Researcher: The target is an HTH araC/xylS-type domain-containing protein from Prevotellaceae.

Target sequence: MQRNPQYRPDEVKSYRVRELFNRFMMLMERDFKLSRDVNYYASLMNISPKYLTNIVRQVTGHTPKVIIDQYVILQVKMQLRRTSQSIKELAWEYHFADASFFCRYFKKHTGQTPQEVRQ

Starting nanobody: EVQLQASGGGFVQPGGSLRLSCAASGATSGIILMGWFRQAPGKEREFVSAISTFFSGTHYYADSVKGRFTISRDNSKNTVYLQMNSLRAEDTATYYCAWEKLLSGSTTKTYWGQGTQVTVSS

Structure prediction before any mutation:
């Protein structure tokens, strides 16, 4: 994206917000299996979690936690449908404490068990 | 709330092509995922393809259709398409579009279309 010399200060602020949001998304898409912690991502970006939350809300209307959880759930749904991995293997891959916690997390966000989404 | 209309089904010979459309109306703000499922008589409904609306560039395909089907969207028309090439008899099914809307509190709601029939036979 290229700056226009005629841009007003609020347009420059919009570029920075979009740039930081895109960086959050890139980091989250890289590390979503390792960490669901907003503080982890804010630290990688050298910004406070509060500032990250403000950025993500401006762009999406949602908190970073909601965005991370939805990305994780999307990826888990697709792995459930594309592979024969066991529930235990998926929980381990995504760094959940155990299969039980993974299943509760999944059902909280989707209304279904992992087995139900698979078939 | 959200109403989906799937269209573009029909009869085609093996190796042929069809393009399905899914148009949405109503309160479509907050849609995060749009996709296709199919169900053949006597079989369970299965996932076909999906596209994310705000996770950048993410397209998903069932292994059985990867390389033959392409999902796309028209941002200006609240419409999603499924281009189906190299069709096989096993692709015969009713195809349903499904859109997921993100609600407050980190939950989603799924809306389903009525379905459109695809028949692949000589």
């Amino acid at each position: 994206m290229q700056r226009n010399p005629q841009y007003r200060p609020d347009e420059v602020k919009s570029y920075r917000v979009r740039e930081l949001f895109n960086r959050f998304m890139m980091l989250m898409e890289r590390d979503f299996k390792l960490s669901r912690d907003v503080n982890y991502y804010a630290s990688l970006m050298n910004i406070s979690p509060k500032y990250l939350t403000n950025i993500v809300r401006q762009v999406t209307g949602h908190t970073p936690k909601v965005i991370i959880d939805q990305y994780v759930i999307l990826q888990v749904k697709m792995q459930l449908r594309r592979t024969s991995q066991s529930i235990k293997e998926l929980a381990w891959e995504y760094h959940f404490a155990d299969a039980s916690f993974f299943c509760r997390y999944f059902k909280k966000h989707t209304g279904q068990t992992p087995q139900e989404v698979r078939q | 709330e959200v109403q989906l209309q799937a269209s573009g089904g029909g009869f085609v010979q093996p190796g042929g092509s069809l393009r399905l459309s899914c148009a949405a109306s109503g309160a479509t703000s907050g849609i995060i995922l749009m996709g296709w499922f199919r169900q053949a008589p006597g079989k369970e409904r299965e996932f076909v393809s999906a596209i994310s609306t705000f996770f950048s560039g993410t397209h998903y395909y069932a292994d059985s259709v990867k390389g033959r089907f392409t999902i796309s969207r028209d941002n200006s028309k609240n419409t999603v398409y499924l281009q189906m090439n190299s069709l096989r008899a096993e692709d015969t099914a009713t195809y349903y579009c499904a859109w997921e809307k993100l609600l407050s509190g980190s939950t989603t709601k799924t809306y389903w279309g009525q379905g459109t029939q695809v028949t692949v036979s000589s």

All structures and binding outcomes here are computed, not measured.

Numbering sequentially along each chain, what do the binder edits S56D in CDR2 and L102K in CDR3 do together?

Modeller: They bring a large predicted loss. Binder L102 originally rests against target H62, V66 and Q70, while S56 grazes target E29. The variant cannot be placed reliably. Lysine may be costly to bury, and aspartate may repel E29, but the pair leaves the blame unresolved.

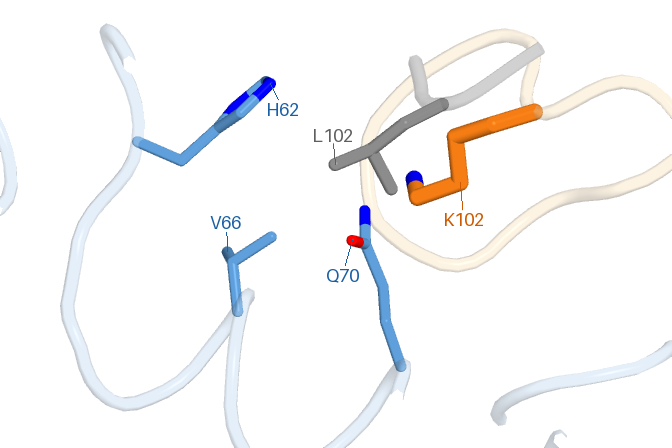
L102K beside target H62, V66 and Q70, with the old side chain gray, the new one orange and target residues blue. Dashes in these pictures mark polar contacts in a single prediction; the text goes by what most predictions agree on, which may be fewer bonds.

Researcher: What about S106W in CDR3?

Modeller: It scores far below the starting design. Serine has a backbone hydrogen bond to target Q70. With tryptophan no convincing binding arrangement emerges, perhaps because the loop cannot accommodate such bulk.

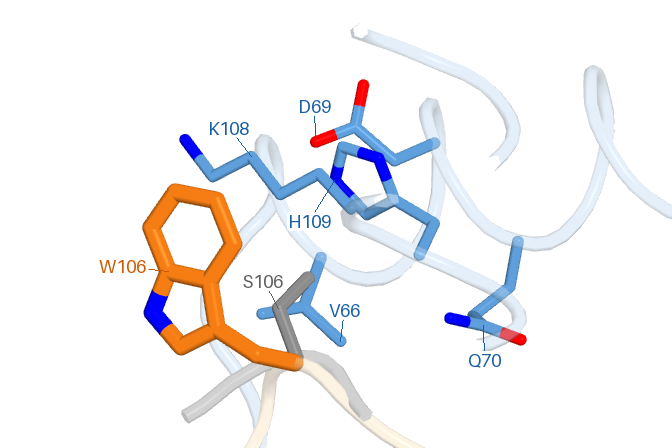
S106W with target V66, D69, Q70, K108 and H109.

Researcher: And L102H on its own?

Modeller: Predicted affinity decreases sharply, and the binder's placement is uncertain. The patch formed by target H62, V66 and Q70 probably suits leucine's flexible hydrocarbon better than a flat, polar ring.

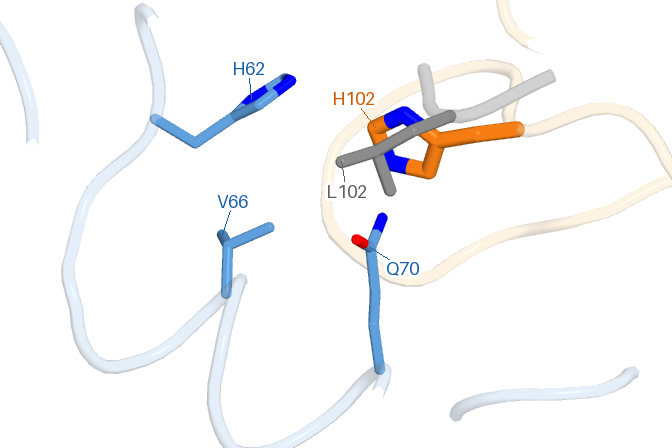
L102H with target H62, V66 and Q70.

Researcher: How does L33V in CDR1 fare together with L102Y?

Modeller: The modelled interface deteriorates, leaving no dependable structure. Valine may fall short of target L74, which binder L33 touches, and tyrosine may fit poorly where L102 sits. Either edit could be responsible.

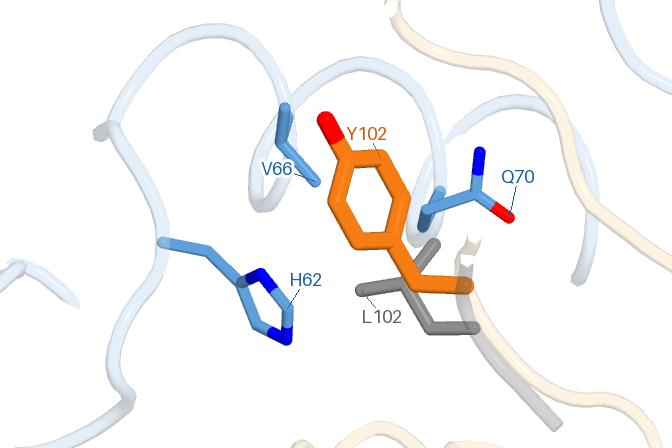
L102Y with target H62, V66 and Q70.

Researcher: What does S106Y do?

Modeller: The predicted loss is large. Serine's backbone bond to target Q70 gives way to an uncertain arrangement. Together with tryptophan, this suggests that big aromatic rings do not suit this part of CDR3.

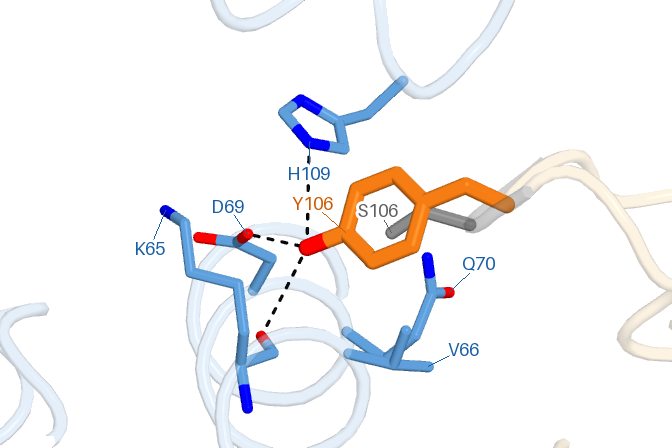
S106Y with target K65, V66, D69, Q70 and H109.

Researcher: Suppose CDR3 takes S104D and S106D.

Modeller: That variant scores above the start and becomes the running best. Binder D106 keeps the backbone bond to target Q70 and also leans on V66, while binder position 104 has no lasting contact before or after. Elsewhere, binder F54 reaches target Q70, and binder T108 forms a hydrogen bond between its backbone and that of target H109. Small polar residues may let the loop settle closer, though neither edit can be credited alone.

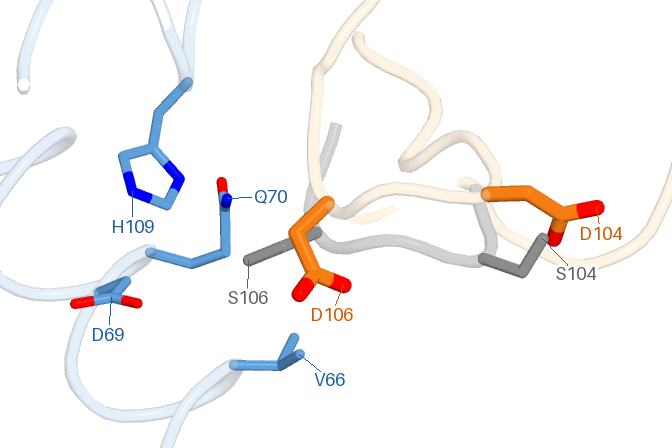
S104D and S106D with target V66, D69, Q70 and H109.

Researcher: With those aspartates kept, what follows from I32L in CDR1?

Modeller: Predicted affinity decreases. Leucine presses against target Q70, which isoleucine only brushes, but CDR2 rearranges. Binder F54 trades target H62 and I67 for Y71 and L74, and binder F55 trades target Q70 for N22. A closer local contact need not improve the whole interface.

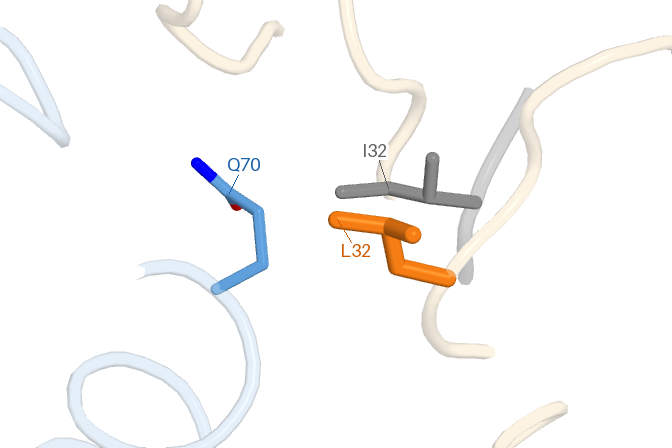
I32L with target Q70.

Researcher: And T108V in CDR3?

Modeller: The modelled interface improves, so this edit joins the running best. Replacing the hydroxyl with a methyl leaves a light touch on target Q70 instead of the backbone bond to H109, and the binder shifts. Its F54 moves from target H62 and I67 to Y71 and L74, and its F55 from target Q70 to M26. That hydrophobic seating may help, but F54 moves similarly with I32L, so the explanation is incomplete.

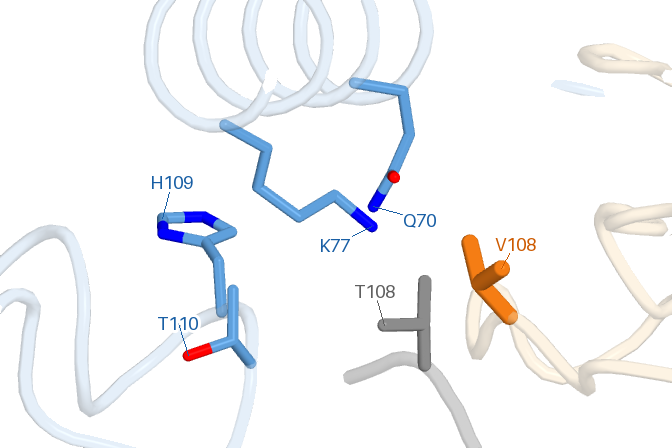
T108V with target Q70, K77, H109 and T110.

Researcher: What happens with F54H in CDR2?

Modeller: It scores far below the running best. Phenylalanine lies against Q70, Y71 and L74 on a target helix, whereas the variant has no trustworthy placement. Histidine is probably too small or polar for this largely greasy surface.

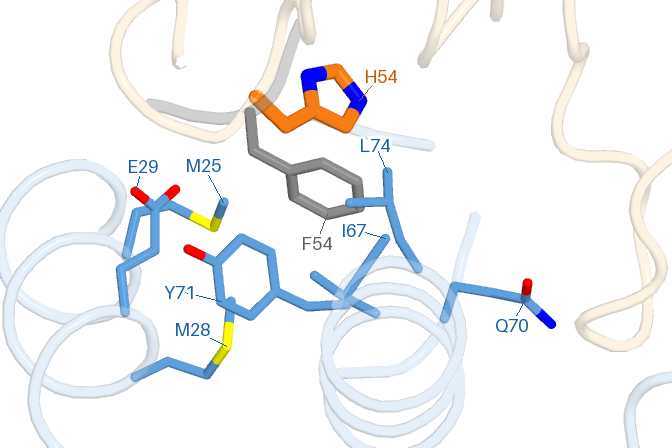
F54H laid onto the earlier design's pose, with target M25, M28, E29, I67, Q70, Y71 and L74.

Researcher: How about I32W with S56Y?

Modeller: Predicted affinity decreases greatly. Binder W32 loses isoleucine's faint contacts with target Q70 and L74. Binder Y56 lies against target M25, M26 and E29, but gives up the hydrogen bonds that serine now makes to E29. The binder also shifts, and its L102 leaves target H62. Lost hydrogen bonding may matter, although the edits' effects are entangled.

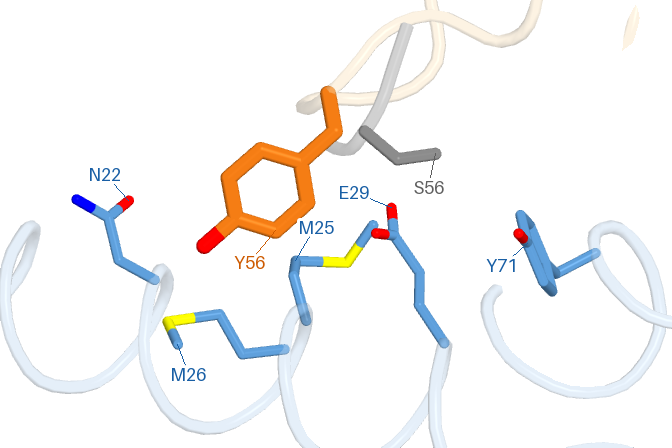
S56Y with target N22, M25, M26, E29 and Y71.

Researcher: And F55R in CDR2?

Modeller: It scores about level with the running best, which keeps phenylalanine. The ring touches target N22, M25 and M26. Arginine gives up the methionines, but adds a hydrogen bond to N22 and retains the backbone bond to target E29. Polar contact may offset the lost packing.

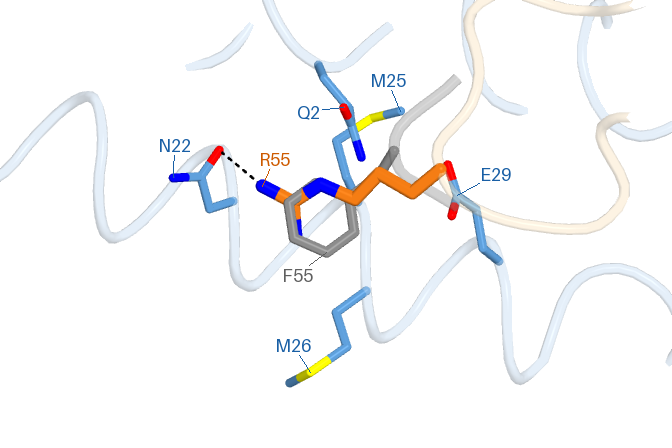
F55R with target Q2, N22, M25, M26 and E29.

Researcher: What does L33F give?

Modeller: A large predicted loss, with no credible bound arrangement. Leucine nestles against target L74, and a rigid, wider ring may not fit there despite being hydrophobic too.

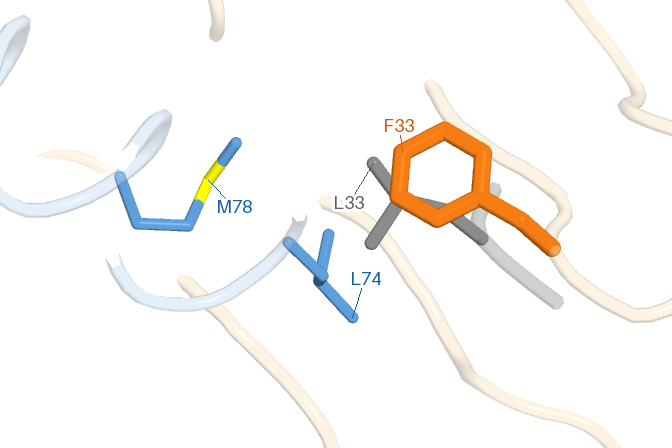
L33F with target L74 and M78.

Researcher: How does F54V compare?

Modeller: The modelled interface deteriorates badly, and the binder's position is unclear. Valine probably cannot span target Q70, Y71 and L74. Alongside histidine, it suggests that this position needs both size and hydrophobicity.

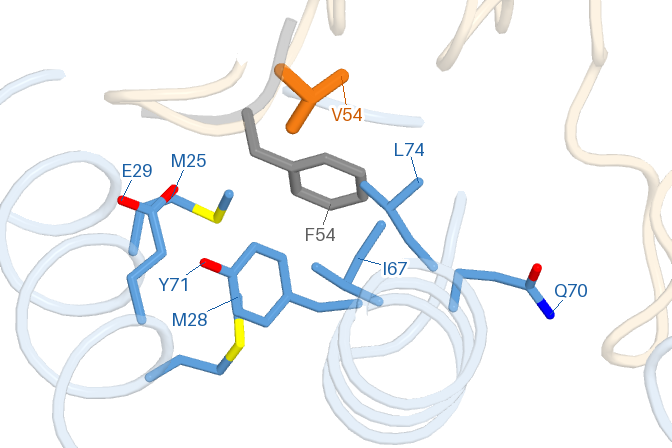
F54V with target M25, M28, E29, I67, Q70, Y71 and L74.

Researcher: What if F55N accompanies S56Y?

Modeller: The pair scores far below the running best. Binder N55 touches target E29 and keeps the backbone bond to it, but loses the ring's packing against N22, M25 and M26. Binder Y56 merely skims target N22, without serine's bonds to E29. Both variants containing S56Y fare poorly, but neither isolates it.

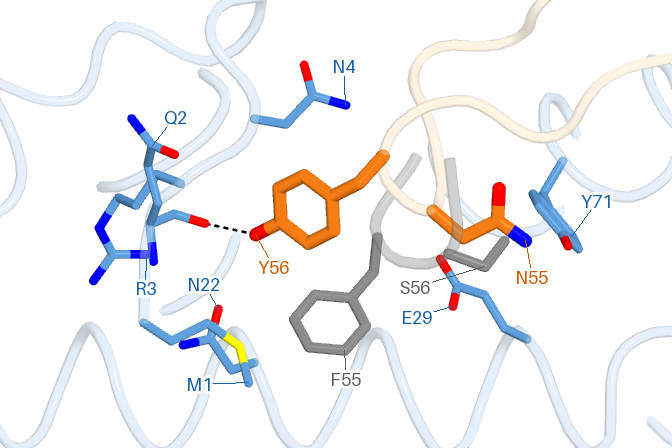
F55N and S56Y with target M1, Q2, R3, N4, N22, E29 and Y71.

Researcher: And I32T?

Modeller: There is a predicted loss. Threonine lacks isoleucine's glancing contacts, the binder shifts, and its F54 leaves target Q70, Y71 and L74 for T60 and I67. Isoleucine may help position CDR2 indirectly, since CDR2 contacts change in every variant that replaces it.

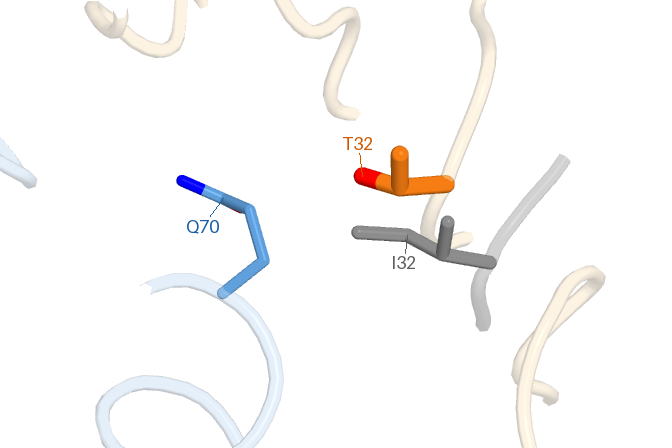
I32T with target Q70.

Researcher: What comes of E100D in CDR3?

Modeller: Predicted affinity decreases steeply. The salt bridge to target K77 survives, yet binder F54 loses target Q70, Y71 and L74, while binder F55 picks up target M28, Y71 and L74. Holding the bridge with a shorter side chain may disturb the fit of the neighbouring loop.

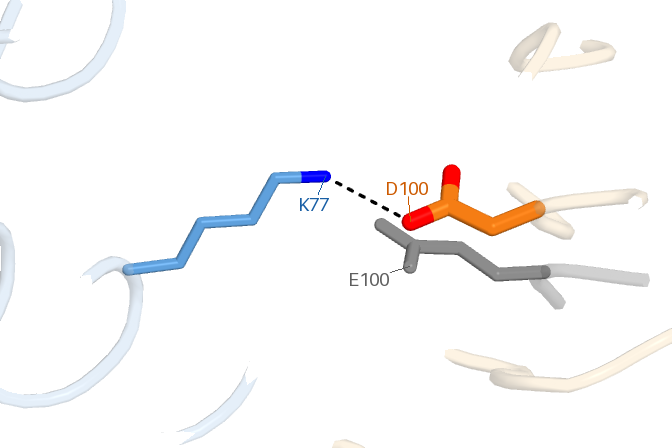
E100D with target K77.

Researcher: How about G105S in CDR3?

Modeller: It gives a predicted gain and is carried into the running best. Neither residue touches the target consistently, and binder F54 loses contact with target Q70, so the contacts do not explain the gain. Serine might restrict a loop that glycine leaves flexible.

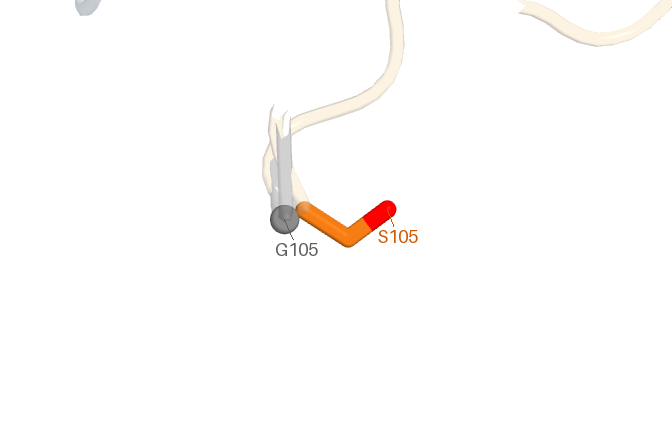
G105S, with no target residue close enough to be drawn.

Researcher: And L102E?

Modeller: The modelled interface deteriorates severely, with no reliable placement. Glutamate brings charge to where leucine meets target H62, V66 and Q70. Every replacement tried here is more polar, so the cost of burying polar groups is a plausible common cause.

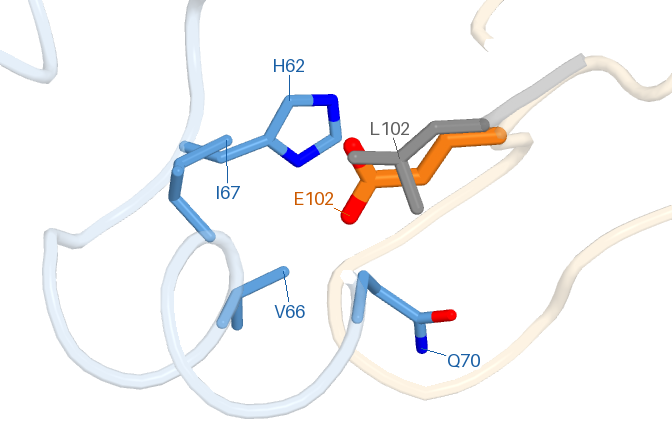
L102E laid onto the earlier design's pose, with target H62, V66, I67 and Q70.

Researcher: Which design is best overall?

Modeller: The one carrying S104D, G105S, S106D and T108V. It scores far above the start, with moderate confidence in its predicted interface.

Final sequence: EVQLQASGGGFVQPGGSLRLSCAASGATSGIILMGWFRQAPGKEREFVSAISTFFSGTHYYADSVKGRFTISRDNSKNTVYLQMNSLRAEDTATYYCAWEKLLDSDTVKTYWGQGTQVTVSS

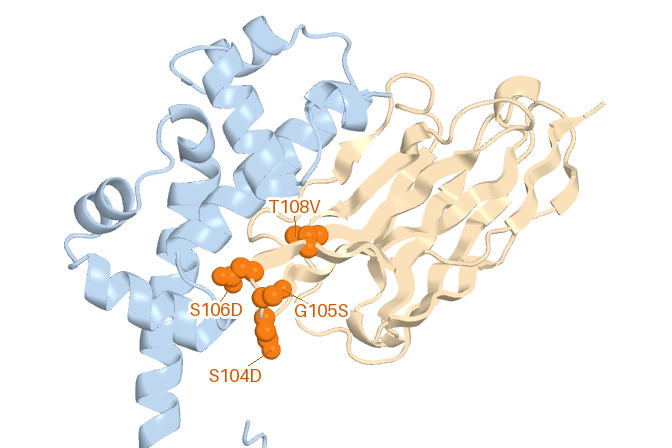
The whole final complex, with the target pale blue, the binder pale orange and side chains that differ from the start as orange spheres.

Researcher: What does this target want from a binder?

Modeller: The predictions favor closely fitted hydrophobic side chains: binder L33 against target L74, binder F54 against target M25, Y71 and L74, and binder L102 against target H62, V66 and Q70. The binder's framework residues F37, F47 and Y60 extend the interface along the target helix from L74 to R82, though no variant tests them.

For polar contacts, they favor glutamate's full reach from binder position 100 to target K77, and probably serine at 56 for hydrogen bonding to target E29. Binder position 55 accepts phenylalanine or arginine, while 32 does best as isoleucine. In CDR3 they favor the D104 and D106 pair, S105 and V108, with D106 ending up hydrogen-bonded to target H62 and V108 resting on target Q70.

They argue against large rings at binder positions 33 and 106, polar or charged residues at 102, and smaller side chains at 54 and 100.